# Designing a minibinder for a Schistosoma prenyltransferase repeat protein

The target is protein prenyltransferase alpha subunit repeat-containing protein 1 from Schistosoma, or possibly one domain of it.

Target sequence: MLNYLLLVSPNTTTFWNFKRKALLNNELSVDPELSRFILGLGTSYSISHYRSIDIHIYKIELDNLNVWLAKHPTDISGWSYLESVLDGLVSQSMVVSLSPISDDQKLLLENSTRIIQSYFEKVHDILELYPERECVWMFRRRLITFWIQLNRHKSSYNSNESIMKLLSQVEPLLPKTSDIITQLKSSKIYFTGFSFNEFLNWSYRNNLCEEPSTLKWTDMLSWRYLFWLSEYLSSLLKKLELIS

Starting binder: SEIIEALFERLIELMERYIEGSARGELSEADKDALLRQIYDTVERLKEAGADLDLVVKIDDEDGPRTFLFSPEELTDDVVEAIVNNPNVTLQVV

Structure prediction before any mutation:
């Protein structure tokens, strides 16, 4: 059935349907596990079989996506599919982290870490040149959550300093976010019920933002990301304090 | 909300029943499957409710102490199985 149409754009849907058809007709010469991954990706089945999927399969698919997105950088469905591939990789790494780790499992975690880190660098470079690309800003949010999920097991990280240290490795906007969080905490302001416009005006009054009426809409995209990141980290840090 | 908190209390109760029953050798494979189905259903109800609470999984084994936070969306069937089949797990909610 065409369950995939709800998950992908018309262009990505056409590409996936072509690739699936070629695999079903044996027109592509690919590893059998990659075939199962491609044929099952649009269902929860592929997600539930993370342990059986080799890191090599993820690397092949990621290489193909990197070429595609370099040529088609505004393809929303391409970025959404990239998120799905990385989500599978990170979920497999999380399963591994929940038990004592073999040498092969350590290699999976190390490769996953390098892969996620490389996407932070690509996204930063893309958004410096093309700050108008909303799909890339949304993908950047997912990278933050992947990084936190992937690296939580490496430290006794029940402290705010540990999380901020992990993020400082990959997020150049972290110092601004830290200033925002610190100022919100000292003002005893909670994000609940805070609209984006209220956040911008508050940030201006506290010398963190230029006057909102002077911001270009592309500046608004970066500020929407900062709003999201500040809210996400405030919530996470509060939860970590509650469990320590 | 009170409904979300009750669902998380149920989730933890079911997971602890699986962990403790397994450690004591008191669960048949059919018992484990029945508990897993109830756990999966409870996670789906938490997702449907838009729950903003996380499951806290604390592990203390030969690799040392580790703490994980899982949203209901992150509690896939494989992650759930990995949690409940680990005898060194302590659970809470935040």
């Amino acid at each position: 059935m065409l369950n995939y149409l709800l998950l992908v754009s018309p262009n990505t849907t056409t590409f996936w349907n072509f690739k699936r058809k070629a695999l079903l007709n044996n027109e592509l010469s690919v590893d059998p596990e990659l075939s199962r991954f491609i044929l099952g990706l649009g269902t929860s089945y592929s997600i539930s079989h993370y342990r059986s999927i080799d890191i090599h399969i993820y690397k092949i698919e990621l290489d193909n996506l990197n070429v595609w997105l370099a040529k088609h950088p505004t393809d929303i469905s391409g970025w959404s599919y990239l998120e799905s591939v990385l989500d599978g990789l990170v979920s497999q790494s999380m399963v591994v982290s929940l038990s004592p780790i073999s040498d092969d499992q350590k290699l999976l975690l190390e490769n996953s870490t390098r892969i996620i880190q490389s996407y932070f660098e690509k996204v930063h470079d893309i958004l410096e040149l093309y700050p108008e690309r909303e799909c890339v800003w949304m993908f950047r949010r997912r990278l933050i959550t992947f990084w936190i999920q992937l690296n939580r097991h490496k430290s006794s990280y029940n402290s705010n300093e540990s999380i901020m240290k992990l993020l400082s490795q990959v997020e150049p906007l972290l110092p601004k976010t830290s200033d925002i969080i610190t100022q919100l905490k000292s003002s005893k302001i909670y994000f609940t019920g805070f609209s984006f416009n209220e956040f911008l005006n508050w940030s201006y009054r506290n010398n963190l933002c230029e006057e909102p009426s002077t911001l270009k809409w592309t500046d608004m995209l970066s500020w929407r990301y900062l709003f999201w990141l500040s809210e996400y980290l405030s919530s996470l840090l509060k939860k970590l304090e509650l469990i320590s | 909300s009170e409904i979300i908190e009750a669902l998380f209390e149920r989730l933890i109760e079911l997971m602890e029943r699986y962990i403790e029953g397994s450690a004591r050798g008191e669960l048949s494979e059919a018992d484990k499957d029945a508990l897993l189905r109830q756990i999966y259903d409870t996670v789906e109800r938490l997702k449907e409710a838009g729950a903003d609470l996380d499951l806290v999984v604390k592990i203390d084994d030969e690799d040392g102490p580790r703490t994980f936070l899982f949203s209901p969306e992150e509690l896939t069937d494989d992650v759930v199985e990995a949690i409940v089949n680990n005898p060194n797990v302590t659970l809470q909610v935040v």

Every structure and binding effect here is predicted by computation, not measured in a laboratory.

## Helix 3, strand 1 and the loop after it

Does predicted binding get worse or better with Arg37Gln and Asp78Pro together? Better, most likely. Binder position 37, in helix 2, has no lasting target contact before or after. In helix 3, Asp78 lies against target Ser48, whereas proline meets Tyr50. Binder Thr76 gains a hydrogen bond to target Ser91, and binder Ala82 shifts from Leu98 to Val95. Proline may suit this early helical position, but neither change is tested alone. Both carry forward into the parent, our best design so far.

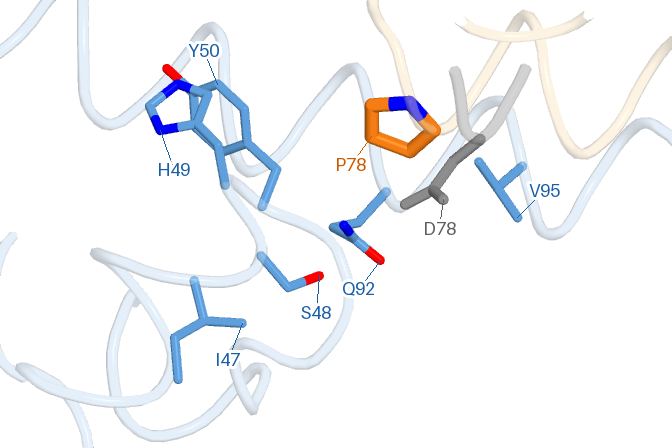
Asp78Pro near target Ser48 and Tyr50, with the old side chain gray, the new one orange and target residues blue. The close-ups each come from a single predicted structure, whose polar contacts are dashed; a bond that most other predictions lack is treated as absent in the text.

Is it true that Asp63Ala would impair recognition? No, predicted recognition stays about steady. This binder loop residue gives up a hydrogen bond to the backbone of target Ile101 but still rests on Pro100, so the bond appears dispensable. The parent stays.

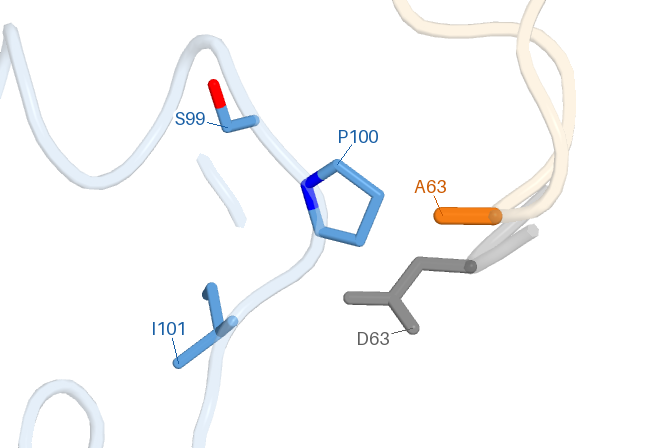
Asp63Ala beside target Ser99, Pro100 and Ile101.

Would swapping the parent for Val57Ala improve our hit? No, it is predicted to be a lateral move, and we keep the parent. Neither side chain at this strand 1 position holds a contact with the target, which probably explains the indifference.

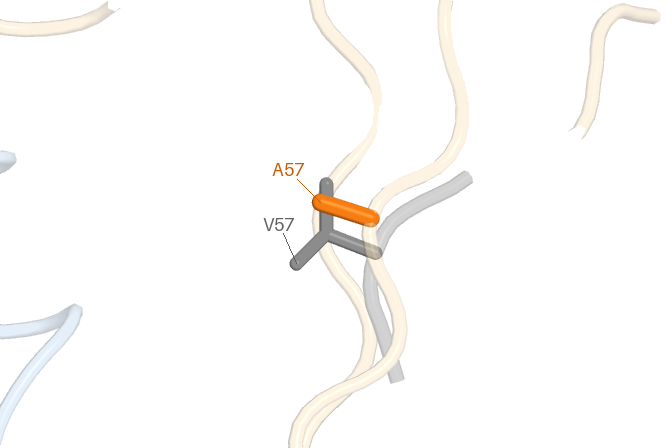
Val57Ala, with no target residue close enough to draw.

## The binder's acidic side chains

Is Glu81Met predicted to weaken binding or strengthen it? We expect it to weaken binding greatly. Glu81, in binder helix 3, forms a salt bridge with target Arg51 that neutral methionine cannot make. The variant cannot be placed reliably on the target, so blaming the lost charge pair is an inference.

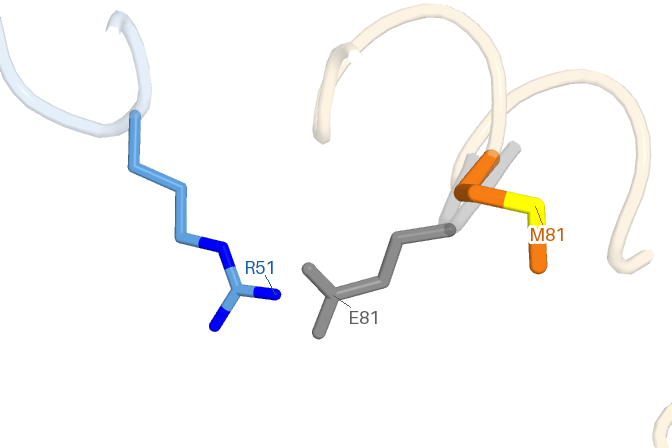
Glu81Met overlaid on the parent's pose, beside target Arg51.

Suppose we claim that Asp54Arg impairs recognition. True? True, and severely so in the prediction. Asp54, in binder strand 1, makes a salt bridge with target Lys239. Arginine still touches that lysine but sets positive charge against positive charge, a plausible cause. Binder Asp61 also leaves target Pro100.

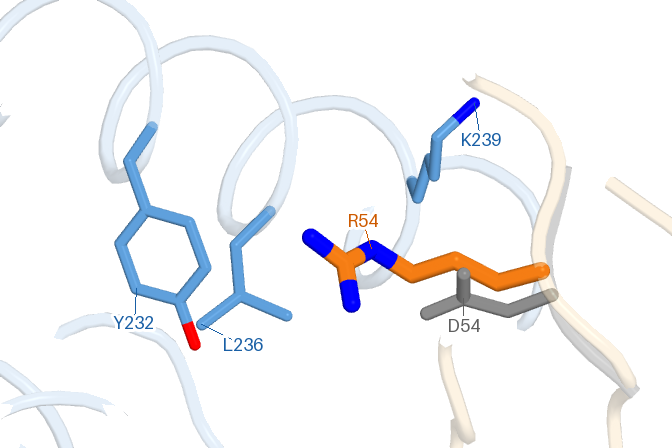
Asp54Arg near target Tyr232, Leu236 and Lys239.

Would Glu62Met with Glu81Gln improve on the parent? No, a large setback is predicted, with no dependable bound arrangement. In the parent, loop residue Glu62 touches target Pro100 and Glu81 pairs with target Arg51. This step cannot separate the changes, although both neutral replacements of Glu81 appear in poor variants, consistent with a need for its charge.

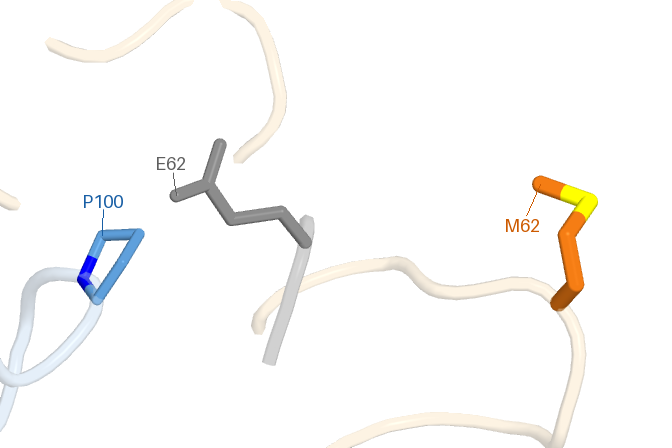
Glu62Met overlaid on the parent's pose, beside target Pro100.

## Strands 1 and 2 and neighboring loops

Is modelled binding worse or better with Val56Ser and Phe68Glu? Far worse, most likely. In binder strand 1, Val56 sits against target Ile243, which serine only grazes. In strand 2, Phe68 covers target Met94, Ser97, Leu98 and His153, while glutamate keeps only His153. New contacts from binder Thr67 to Ile243 and Ala82 to Leu98 do not compensate. Both changes offer polar groups to greasy surfaces, so either could be responsible.

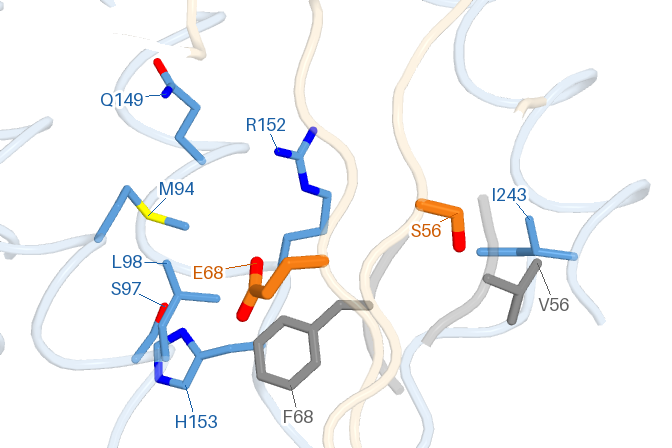
Phe68Glu and Val56Ser, with target Met94, Leu98, His153 and Ile243.

True or false: Arg66Leu would impair recognition? True, predicted recognition falls sharply, and the variant finds no convincing position on the target. Yet the parent's Arg66, in strand 2, only brushes target residues Ser97 to Pro100. Such light contacts do not explain so large a loss.

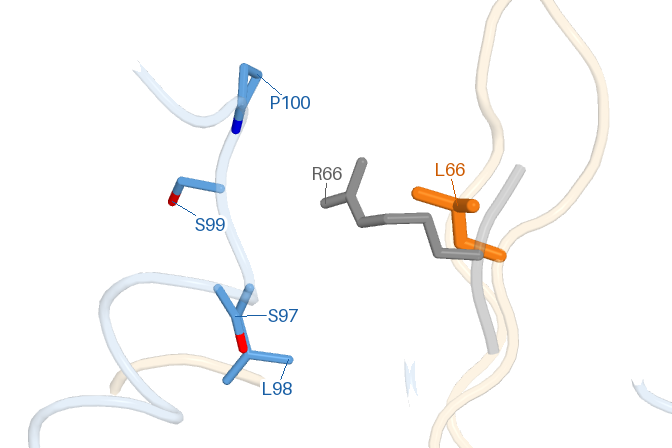
Arg66Leu overlaid on the parent's pose, near target Ser97 to Pro100.

Would trading the parent for Glu74Met give a better hit? No, the prediction is about level, so the parent remains. This binder loop position loses its salt bridge with target Arg152 but stays against Gln149. Apparently some charge pairs can be spared.

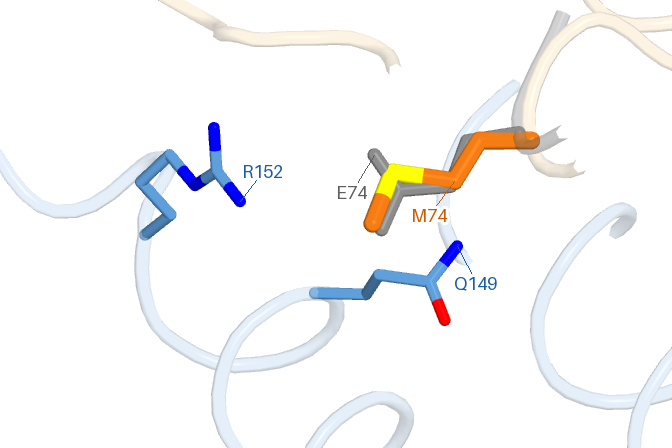
Glu74Met beside target Gln149 and Arg152.

Does Asp61Arg make computed binding worse or better? Most likely neither. In this binder loop, aspartate touches target Pro100, whereas arginine hydrogen-bonds to the Ser97 backbone. Binder Arg66 reaches target Ser155 and Ala82 reaches Leu98, but binder Asp63 loses Pro100 and Ile101, and Phe68 loses Met94. Gains and losses may cancel, and the change is not kept.

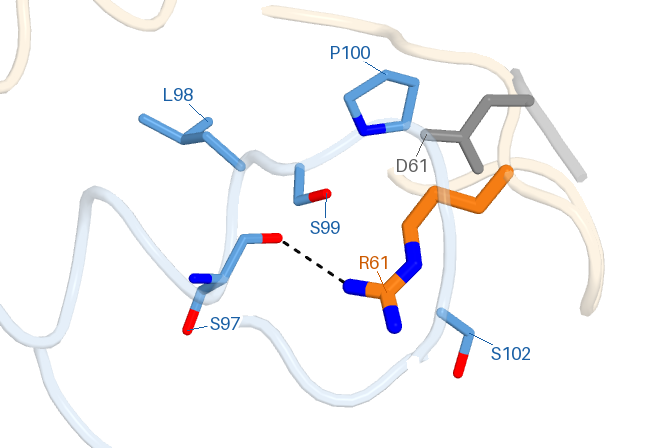
Asp61Arg near target Ser97 and Pro100.

## The binder's C-terminus

Someone says Val94Gly would impair recognition. Is that so? Yes, greatly, according to the prediction. Binder Val94, in strand 3, nestles against target Lys239 and Ile243, while glycine scarcely reaches Lys239. Binder Phe68 exchanges target Met94 for Arg152, and Glu74 gains a hydrogen bond to Gln149 as Thr76 loses its bond to Ser91. Removing the side chain probably leaves a nonpolar patch uncovered.

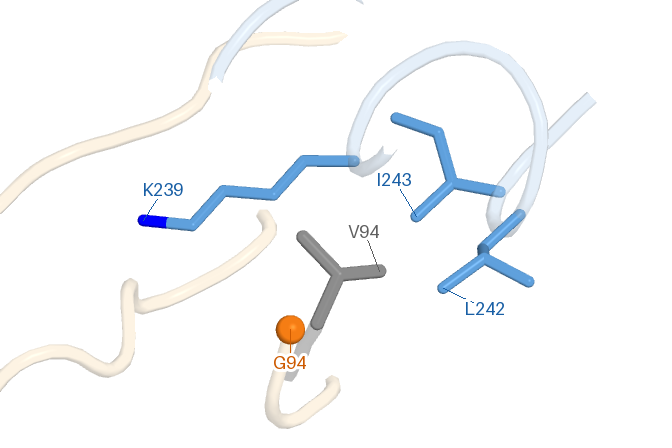
Val94Gly near target Lys239, Leu242 and Ile243.

Would the bulkier Val94Phe improve our hit? No, it is a major predicted setback. The ring contacts target Leu242 and Ile243 but leaves Lys239. Binder Asp52 loses its backbone hydrogen bond to that lysine, and Phe68 loses target Met94. With glycine and phenylalanine both faring badly, valine's size and branched shape seem to matter.

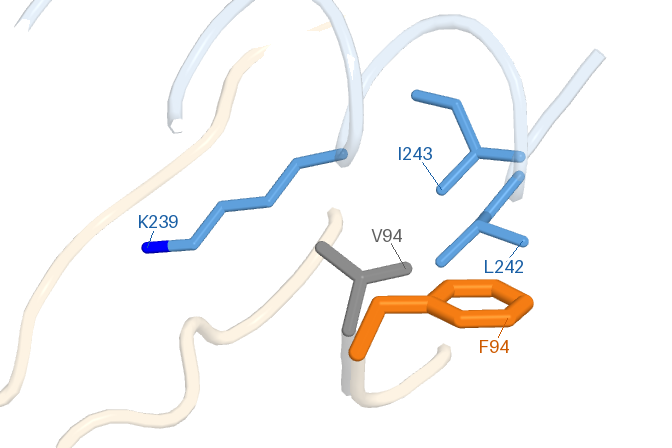
Val94Phe near target Lys239, Leu242 and Ile243.

## Polar groups in the loops, helix 3 and strand 2

Which way does predicted binding move with Glu74Gln? We expect it to improve. Binder Gln74 gives up the salt bridge with target Arg152, stays against Gln149 and adds a hydrogen bond to it. Binder Thr76 also settles against target Ser91. Methionine cannot offer comparable hydrogen bonding and brought no gain, so the amide pairing is a reasonable explanation. This variant becomes the parent.

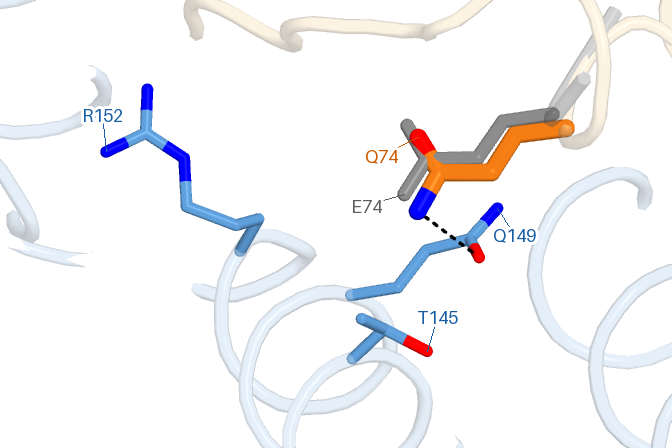
Glu74Gln near target Thr145, Gln149 and Arg152.

Would it be true to say that Asp77Glu with Ala82Glu impairs recognition? Yes, predicted recognition declines. In binder helix 3, Asp77 hydrogen-bonds to target His49, while the longer glutamate holds no contact. Glu82 keeps alanine's contact with target Val95, adding Leu98 and a hydrogen bond to Ser99. The cost could come from losing His49 or from placing charge beside nonpolar residues.

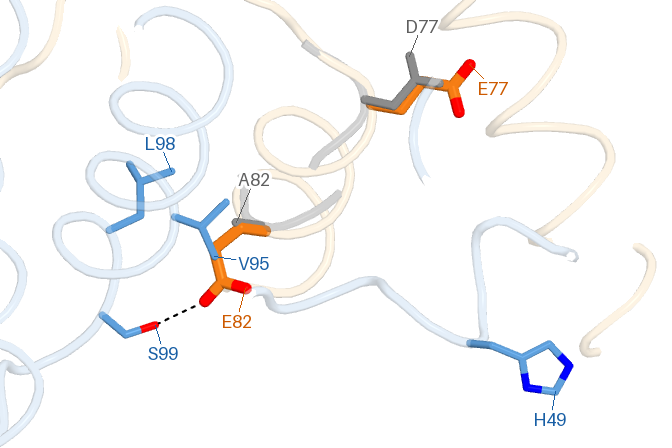
Ala82Glu and Asp77Glu, with target His49, Val95, Leu98 and Ser99.

Would replacing the parent with Asp63Gly improve the hit? No, we expect a setback. The binder's glycine holds neither target Pro100 nor Ile101. Binder Phe68 also loses target Met94, and Glu81 loses its salt bridge with Arg51. Since alanine was tolerated in the earlier parent, the trouble may be a more flexible loop with no side chain to rest on Pro100.

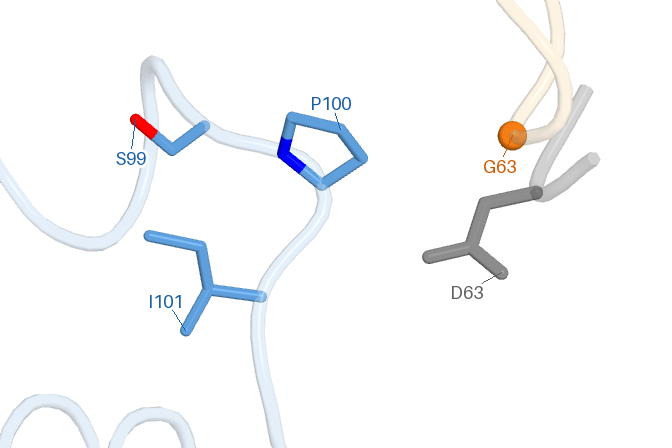
Asp63Gly beside target Ser99, Pro100 and Ile101.

Is binding expected to get worse or better with Arg66Gln? Worse, most likely. In the current parent, Arg66 hydrogen-bonds to the backbone of target Ser97, while glutamine merely skims Ser97 and His153. Binder Ala82 gains target Leu98, but Asp61, Glu62 and Asp63 all leave Pro100. Given the leucine result too, arginine's reach and charge may help position that acidic loop.

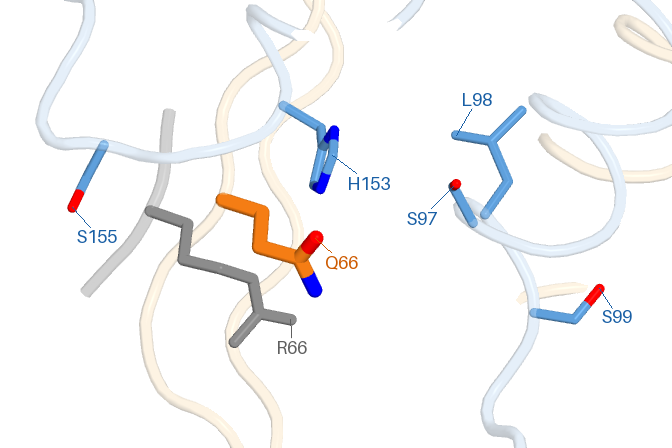
Arg66Gln near target Ser97 and His153.

## What the target asks of a binder

The best design carries Arg37Gln, Glu74Gln and Asp78Pro. It is predicted to bind far better than the starting binder, with a confidently modelled interface.

Final binder: SEIIEALFERLIELMERYIEGSARGELSEADKDALLQQIYDTVERLKEAGADLDLVVKIDDEDGPRTFLFSPEQLTDPVVEAIVNNPNVTLQVV

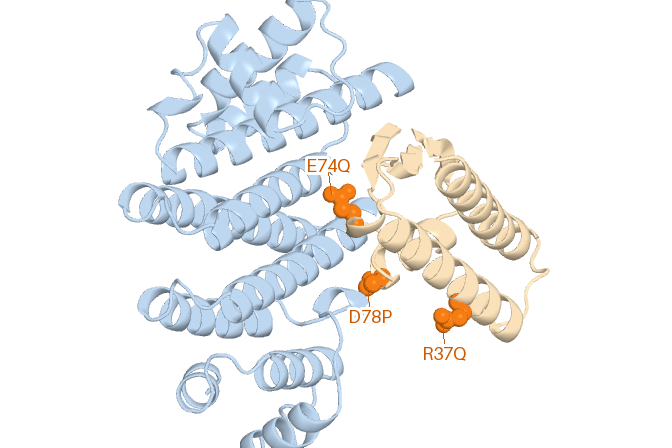
The final complex, with the target pale blue, the binder pale orange and side chains that differ from the start as orange spheres.

The predictions favor nonpolar cover for target Met94 and Leu98, supplied by binder Phe68 and Phe70, with Ile59 also on Leu98. At target Ile243 they favor compact, branched side chains, namely binder Val56 and Val94. They also favor acids at binder 54 and 81, facing target Lys239 and Arg51, arginine at 66 near the Ser97 backbone, and glutamine at 74 facing Gln149. Binder Pro78, which lies against target Ser48 in the final model, is favored only as tested, together with Gln37.

Binder positions 57 and 61 accept the replacements tried, and 63 accepts alanine. The predictions argue against glycine at 63 or 94, phenylalanine at 94, leucine or glutamine at 66, and removing the negative charge at 54 or 81. They also disfavor Val56Ser with Phe68Glu, and Asp77Glu with Ala82Glu, each judged only as a pair.